A helical site offers an antibody little to reach into: its loops must cover exposed nonpolar side chains while accommodating the charged ones between them. Here that surface belonged to the K-box domain of rice MADS-box transcription factor 47, and the binder was an antibody Fv.

Target sequence: QGEDSSTCARLKEELAETSLRLRQMRGEELHRLNVEQLQELEKSLESGLGSVLKTKSKKILDEIDGLERKRMQLIEENLRLKEQLQVSRMSRM

Starting design: VH: QVQLVQSGAEVKKPGASVKVSCKASGYSSGIVLMHWVRQAPGQGLEWMGYIVPEYGAAKYNEKFKGKATMTSDTSASTAYMELSSLRSDDTAVYYCARELLEYNAIGYWGQGTTVTVSS VL: DIVMTQSPSTLSASVGDRVTITCKASQSVYKELAWYQQKPGKAPKLLISDASTLQSGVPSRFSGSGSGTEFTLTISSLQPDDFATYFCQQNLMGLLTFGQGTKLEIK

Predicted starting complex, target first:
């Protein structure tokens, strides 16, 4: 009962703090931060951007590799089909 | 019509680094690969790797991993290649060269950037 | 790695001659082969893609043939503008390898 009311107040405060932190990660309300806090935010954003860039690079390189493998498969199938046509012609003798 | 304009010649001492730029102009559709190719004096062409400039994703010839770093600046339509720990046998002309992935062919080359490493 | 070997390394010829340059791959590259022309102090210029597809603006005296491991570049009637160095290049799976080059000289 009293613990439930105290828990609700804590969760409300945590939600407000999280909301503010998210806005600050988007570059909003930065005037509330001192130099040390701005340095921490900068480091966090640099780390996050680094992860995004690595993931993006991996995804595009994987897509390029997939397209090149598909090209190889099509080349091989075309050669197989051409061989089948030659065998078909020879068997009519 | 695509043009690739590279930065000017560089003279460096062993142990230094150099960063060559390649600015692209003209429209292109499809996935663009920007290759870097070097040519030592009197020698053939040696592929170093490519970058996908739109995404900053690079793939390196194993020989040049750790030696070359490829980056891009999409807002400037410019690709970069940085060489570290230069040695005299890094003396060469460095070309950027553009491939459209769908055509599997390199149709456009920069004018080349001469890098000379001497003490 | 796919090694591309050109022959001959140097070719001396006269205007009007028919010349042939050969490129051999250490393993099949199917038709994923290009030919380039390079003049001293200049960047390479693409002549032929996909072993035999002539690029726009390239004179019809140039032709390419071959598939798999052996390819040829032929110039049917050599012109003064054709004295240059020629390179073959494979582009199988996005890993490029160039031949060592063939220097075509006036004789």
């Amino acid at each position: 009962q009293g613990e439930d009311s105290s828990t609700c107040a804590r969760l409300k405060e945590e939600l407000a703090e999280t909301s503010l932190r998210l806005r600050q990660m988007r570059g909003e309300e930065l005037h509330r931060l001192n130099v040390e806090q701005l340095q921490e935010l900068e480091k966090s954003l640099e780390s996050g951007l680094g992860s995004v860039l690595k993931t993006k690079s991996k995804k595009i390189l994987d897509e390029i590799d997939g397209l090149e493998r598909k090209r190889m498969q099509l080349i091989e199938e075309n050669l197989r089909l051409k061989e089948q046509l030659q065998v078909s012609r020879m068997s009519r003798m | 019509q695509v043009q690739l304009v590279q930065s000017g010649a560089e003279v460096k001492k062993p142990g230094a680094s150099v960063k060559v730029s390649c600015k692209a102009s003209g429209y292109s559709s499809g996935i663009v690969l920007m290759h870097w190719v070097r040519q030592a004096p009197g020698q053939g062409l040696e592929w170093m790797g490519y970058i996908v400039p739109e995404y900053g994703a690079a793939k390196y010839n194993e020989k040049f991993k750790g030696k070359a770093t490829m980056t891009s600046d999409t807002s400037a339509s410019t690709a970069y290649m940085e060489l570290s720990s230069l040695r005299s046998d890094d003396t060469a002309v460095y070309y950027c060269a553009r491939e459209l992935l769908e055509y599997n062919a390199i149709g456009y080359w920069g004018q080349g950037t001469t890098v000379t490493v001497s003490s | 790695d796919i090694v591309m070997t050109q022959s001959p390394s140097t070719l001396s010829a006269s205007v009007g001659d028919r010349v042939t340059i050969t490129c051999k791959a250490s393993q099949s590259v199917y038709k994923e082969l290009a030919w380039y022309q390079q003049k001293p102090g200049k960047a390479p210029k693409l002549l032929i893609s996909d072993a035999s597809t002539l690029q726009s603006g390239v004179p019809s005296r140039f032709s390419g043939s071959g598939s798999g491991t052996e390819f040829t570049l032929t110039i049917s009637s050599l012109q003064p503008d054709d004295f240059a160095t020629y390179f073959c290049q494979q582009n199988l799976m996005g890993l490029l390898t160039f031949g060592q080059g063939t220097k075509l000289e006036i004789k």

Numbering is sequential along each chain and follows no antibody scheme. All structures and outcomes were computed, and none was confirmed by experiment. Each variant was built from and compared with the baseline, the best design up to that point.

## Variant 1

Light-chain E32Q+M93E altered a CDR-L1 glutamate that lay against target I75 and a CDR-L3 methionine that touched target E68 and R69. Predicted affinity following these edits turned out lower. The complex could not be modelled reliably, so the new contacts were unknown. A carboxylate near target E68 may have been repelled, but the two edits were not separated.

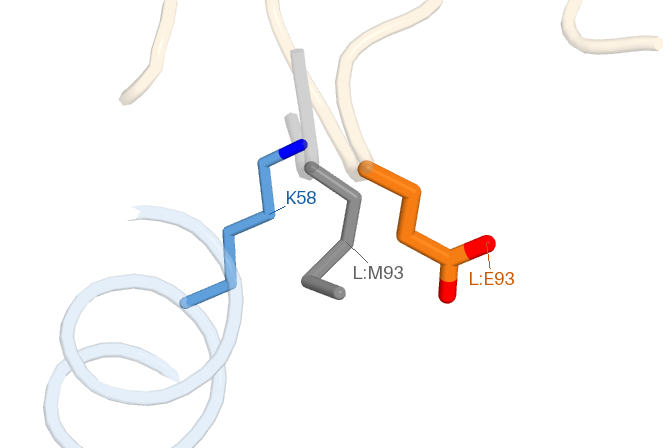
Light-chain M93E is shown with target K58, the old binder overlaid on the new pose (old side chain gray, new orange, target blue). These views use one predicted model apiece and draw its polar contacts as dashes; only those that persist from model to model count as bonds in the text.

## Variant 2

Heavy-chain I31F+G56S+A57T was combined with light-chain Y30I. Heavy-chain I31 had contacted target I64, G56 had grazed target S57, and A57 had met target S57 and L61. Light-chain Y30 had covered target M72, I75, E76 and L79 and hydrogen-bonded to E76. With these edits, the binder was predicted to bind more loosely. No dependable pose emerged. Isoleucine lacks tyrosine's ring and hydroxyl, although the larger heavy-chain residues could equally have been responsible.

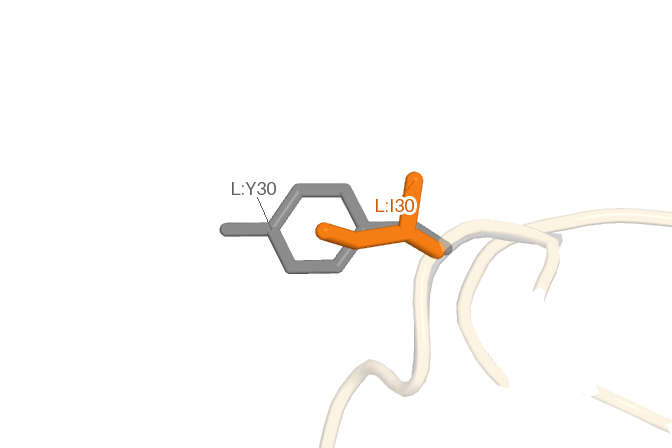
Light-chain Y30I is shown with the old binder overlaid on the new pose and no target residue close enough to draw.

## Variant 3

Heavy-chain E102A+N104P+I106K, in CDR-H3, accompanied light-chain M93T. Heavy-chain N104 had touched target R71, while E102 and I106 had no steady partner; light-chain M93 had touched target E68 and R69. Computed binding showed approximate parity with the baseline, which was kept. The pose was too uncertain to show whether the edits were individually neutral or offset one another.

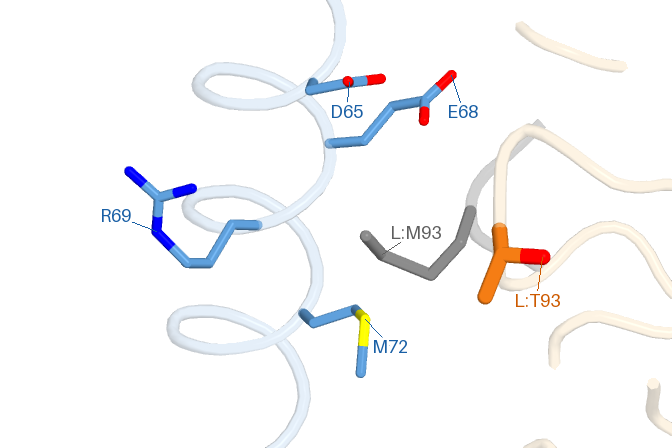
Light-chain M93T is shown with target D65, E68, R69 and M72.

## Variant 4

Heavy-chain Y103L replaced a CDR-H3 residue without persistent target contact, and light-chain E32Q neutralized the glutamate beside target I75. Modelled affinity following the pair turned out lower. Without a trustworthy pose, contacts could not explain the loss or assign it to either edit.

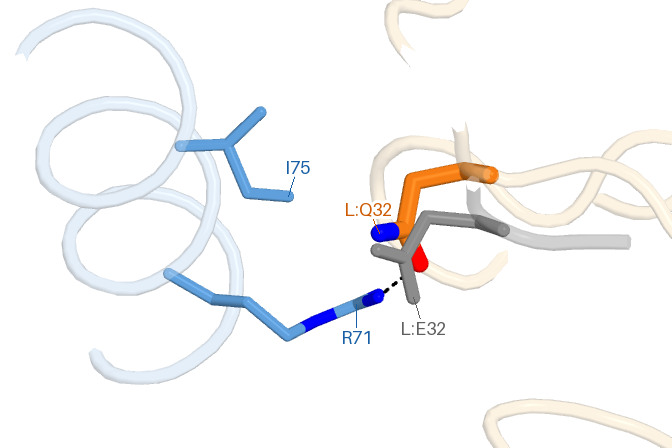
Light-chain E32Q is shown with target R71 and I75.

## Variant 5

Light-chain Y30W alone changed the tyrosine that spanned target M72, I75, E76 and L79. Once tryptophan was in place, the binder was expected to hold the target more loosely. Its placement was uncertain, but the result suggested that an aromatic ring was not sufficient. The bulkier indole probably could not reproduce tyrosine's fit and its hydrogen bond to target E76.

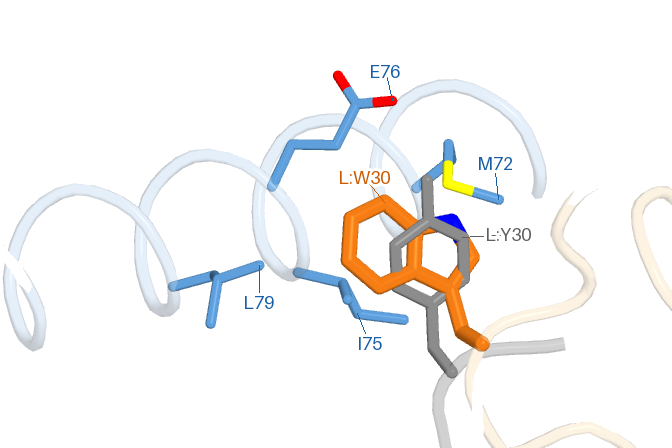
Light-chain Y30W is shown with target M72, I75, E76 and L79.

## Variant 6

Heavy-chain V52Y enlarged a CDR-H2 residue that only brushed target I64. The predicted result for binding was a loss relative to the baseline. The new contacts could not be assigned with confidence. Tyrosine may have been too large to let this loop sit against the helix as before.

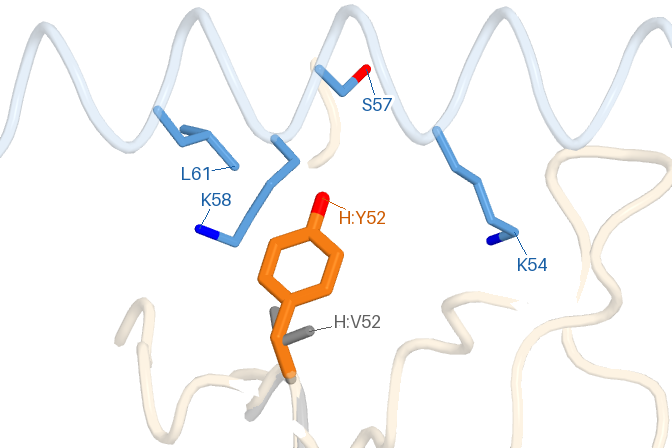
Heavy-chain V52Y is shown with target K54, S57, K58 and L61, the old binder overlaid on the new pose.

## Variant 7

Heavy-chain N104P, now on its own, replaced the CDR-H3 asparagine resting against target R71. Predicted affinity following this edit turned out higher, and the variant became the baseline.

Proline kept the contact with target R71. Heavy-chain I31, Y50 and V52 gained contacts with target E63, I64 and I60, respectively, while light-chain M93 left target E68 and R69. Because proline restricts the backbone, it may have held CDR-H3 in a shape that seated the neighboring loops better. In hindsight, the other edits in variant 3 probably masked this benefit.

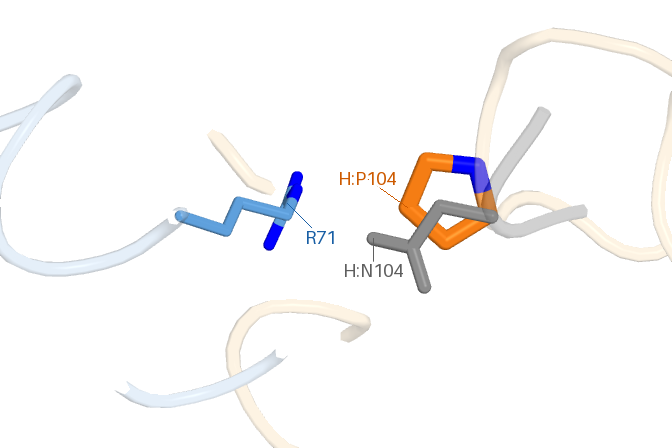
Heavy-chain N104P is shown with target R71.

## Variant 8

Light-chain N91T+G94L changed CDR-L3 residues whose backbones hydrogen-bonded to target R71 and E68, respectively. With both edits, the binder was predicted to bind more tightly, and both were carried forward.

The backbone bonds persisted. Light-chain L94 also packed against target E68, and light-chain M93 regained contact with that residue. Glutamate has a nonpolar stem beneath its charged tip, so leucine plausibly supplied packing that glycine could not, although this variant did not isolate it.

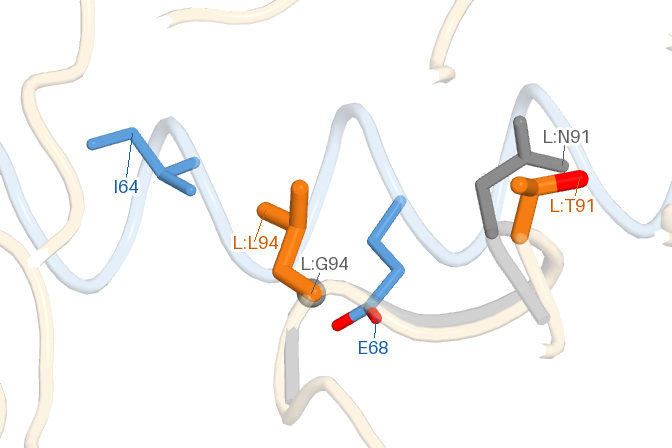
Light-chain N91T+G94L is shown with target I64 and E68.

## Variant 9

Light-chain K31G+E32Q+M93K+L95R redistributed charge across CDR-L1 and CDR-L3. In the baseline, light-chain E32 formed a salt bridge with target R71 and touched target I75, and light-chain M93 lay against target E68 and M72. The other two positions had no stable contacts. The computed result for binding was a slight gain, and all four edits entered the baseline.

Light-chain Q32 replaced the salt bridge with a hydrogen bond and stayed against target I75. Light-chain K93 retained only target M72, light-chain G31 and R95 remained unengaged, and heavy-chain Y55 picked up target K56. A more positive CDR-L3 may have suited the acidic surface around target E68, but no single edit could be credited.

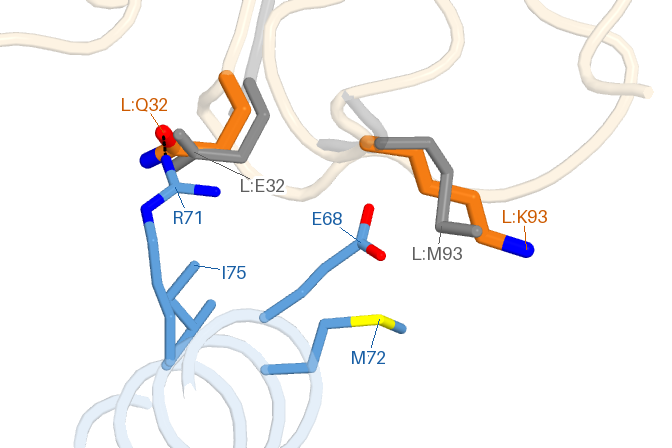
Light-chain E32Q+M93K is shown with target E68, R71, M72 and I75.

## Variant 10

Heavy-chain V52Y+A57T added bulk to CDR-H2, where the valine had skimmed target I60 and I64 and the alanine had sat against target S57, I60 and L61. Modelled affinity following these edits turned out lower.

The tyrosine packed against target I60, and the threonine kept alanine's partners. However, heavy-chain Y55 lost target K56, and light-chain L94 lost its packing against target E68. Together with variant 6, this suggested that bulk at heavy-chain position 52 disturbed the wider fit.

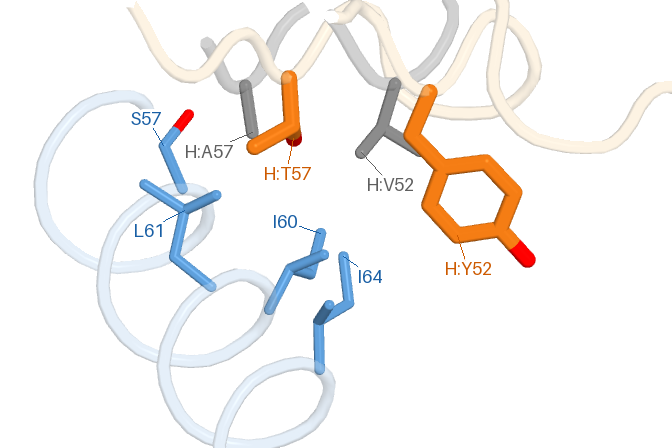
Heavy-chain V52Y+A57T is shown with target S57, I60, L61 and I64.

## Variant 11

Light-chain Y30V+Q32W replaced a tyrosine that covered target I75, E76 and L79 and a glutamine that also touched target I75. They had hydrogen-bonded to target E76 and R71, respectively. Once both were changed, the binder was predicted to bind far more loosely. No reliable pose was obtained. Valine cannot hydrogen-bond through its side chain, and tryptophan offers arginine no oxygen acceptor, so both polar links were probably lost.

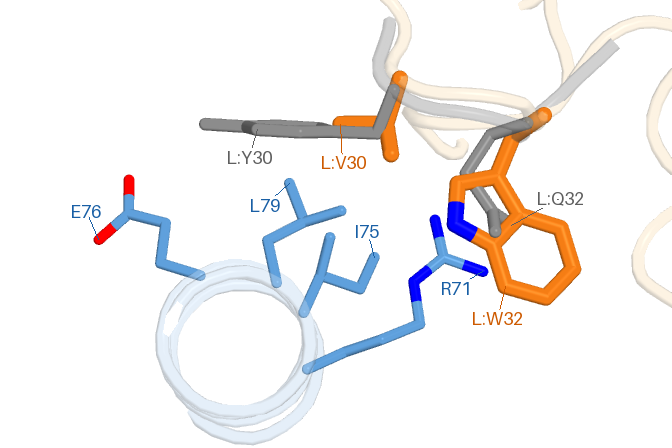
Light-chain Y30V+Q32W is shown with target R71, I75, E76 and L79.

## Variant 12

Light-chain T91N restored the original residue at a position whose backbone bonded to target R71. Predicted binding was about level with the baseline, and threonine was retained.

The backbone bond survived. Packing against target R71 passed from heavy-chain P104 to light-chain Q32, and heavy-chain Y55 lost target K56. Either side chain therefore seemed acceptable, pointing to light-chain G94L as the likelier source of the gain in variant 8.

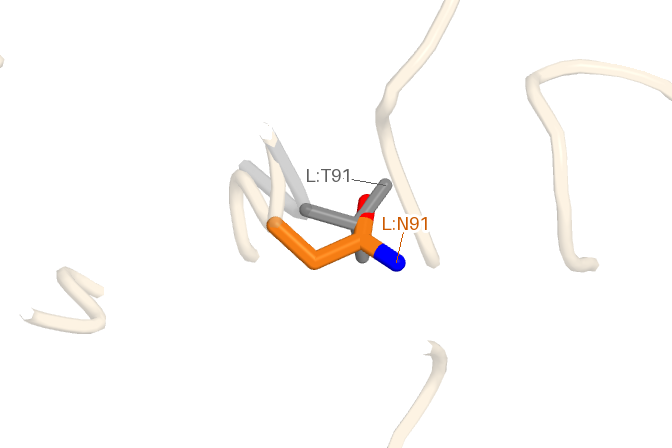
Light-chain T91N is shown with no target residue near enough to draw.

## Variant 13

In light-chain V29I+T91N+K93P+R95P, the replaced lysine had touched target M72 and the threonine backbone had bonded to target R71. The valine and arginine had no lasting contacts. Computed affinity following these edits turned out far lower.

Light-chain N91 kept the backbone bond, but the isoleucine and both prolines made no steady contact. Although light-chain Q32 gained packing against target R71, light-chain Y30 lost its hydrogen bond to target E76, and heavy-chain Y50 and A57 lost target L61 and I60, respectively. Since T91N alone had been neutral, distortion of CDR-L3 by the prolines was a plausible cause, though V29I could not be excluded.

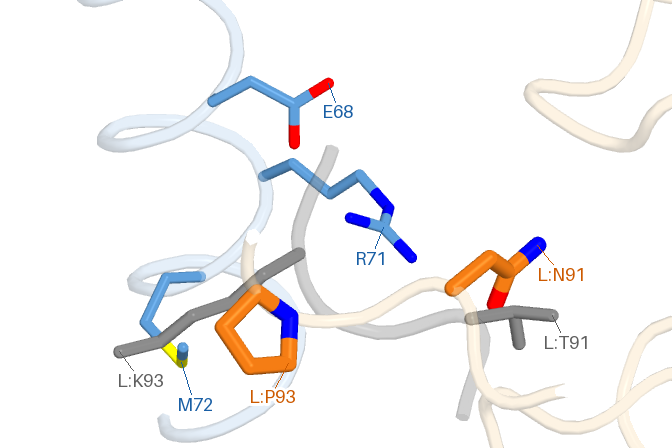
Light-chain T91N+K93P is shown with target E68, R71 and M72.

## Variant 14

Heavy-chain I31N+Y55M+A58I was combined with light-chain Y30W. In the heavy chain, I31 had contacted target I64, Y55 had covered target K56 and I60, and A58 had grazed target L61. Light-chain Y30 had engaged target I75, E76 and L79. With these edits, the binder was expected to bind much more loosely.

Heavy-chain N31 had no steady partner, M55 kept only target I60, and I58 merely brushed target S57 and L61. Light-chain W30 touched target M72, I75, E76 and L79 but lacked the hydrogen bond, consistent with the explanation offered for variant 5. Among other shifts, heavy-chain K59 lost its salt bridge to target D65. Several of these changes probably contributed.

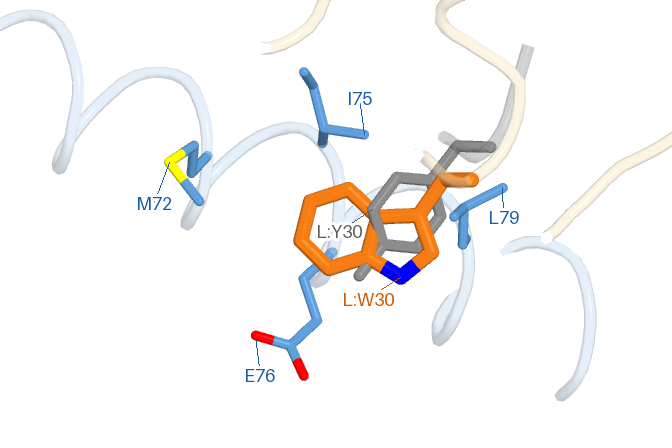
Light-chain Y30W is shown with target M72, I75, E76 and L79.

## Best design and preferences of the site

Variant 9 was the best design, carrying heavy-chain N104P and light-chain K31G+E32Q+N91T+M93K+G94L+L95R. Its predicted binding was far better than that of the starting design, and its interface was modelled with moderate confidence.

Final design: VH: QVQLVQSGAEVKKPGASVKVSCKASGYSSGIVLMHWVRQAPGQGLEWMGYIVPEYGAAKYNEKFKGKATMTSDTSASTAYMELSSLRSDDTAVYYCARELLEYPAIGYWGQGTTVTVSS VL: DIVMTQSPSTLSASVGDRVTITCKASQSVYGQLAWYQQKPGKAPKLLISDASTLQSGVPSRFSGSGSGTEFTLTISSLQPDDFATYFCQQTLKLRLTFGQGTKLEIK

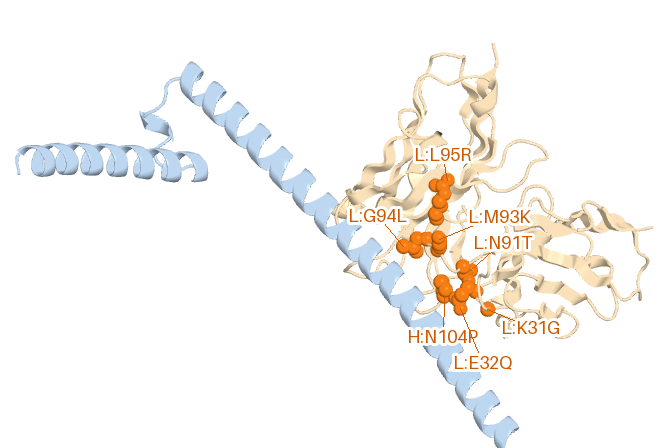
The final complex is shown with the target in pale blue, the binder in pale orange and side chains that differ from the start as orange spheres.

The predictions favored nonpolar and aromatic cover for target I60, L61 and I64, supplied by heavy-chain I31, Y50, Y55 and A57, with heavy-chain K59 pairing with target D65. Further along the helix, they favored tyrosine at light-chain position 30, which both covered target I75 and L79 and hydrogen-bonded to target E76. Every variant that replaced it fared worse, although only tryptophan was tested alone.

Between these patches, the preferred design surrounded target R71 with heavy-chain P104, a hydrogen-bond acceptor at light-chain position 32, and the backbone of light-chain positions 91 and 92. Light-chain L92 and K93 covered target M72, and light-chain L94 met target E68 through both backbone and side chain.

The predictions argued against tyrosine's bulk at heavy-chain position 52. On the weaker evidence of combined edits, they also disfavored glutamate at light-chain position 93, tryptophan at light-chain position 32, prolines at light-chain positions 93 and 95, and replacement of heavy-chain I31.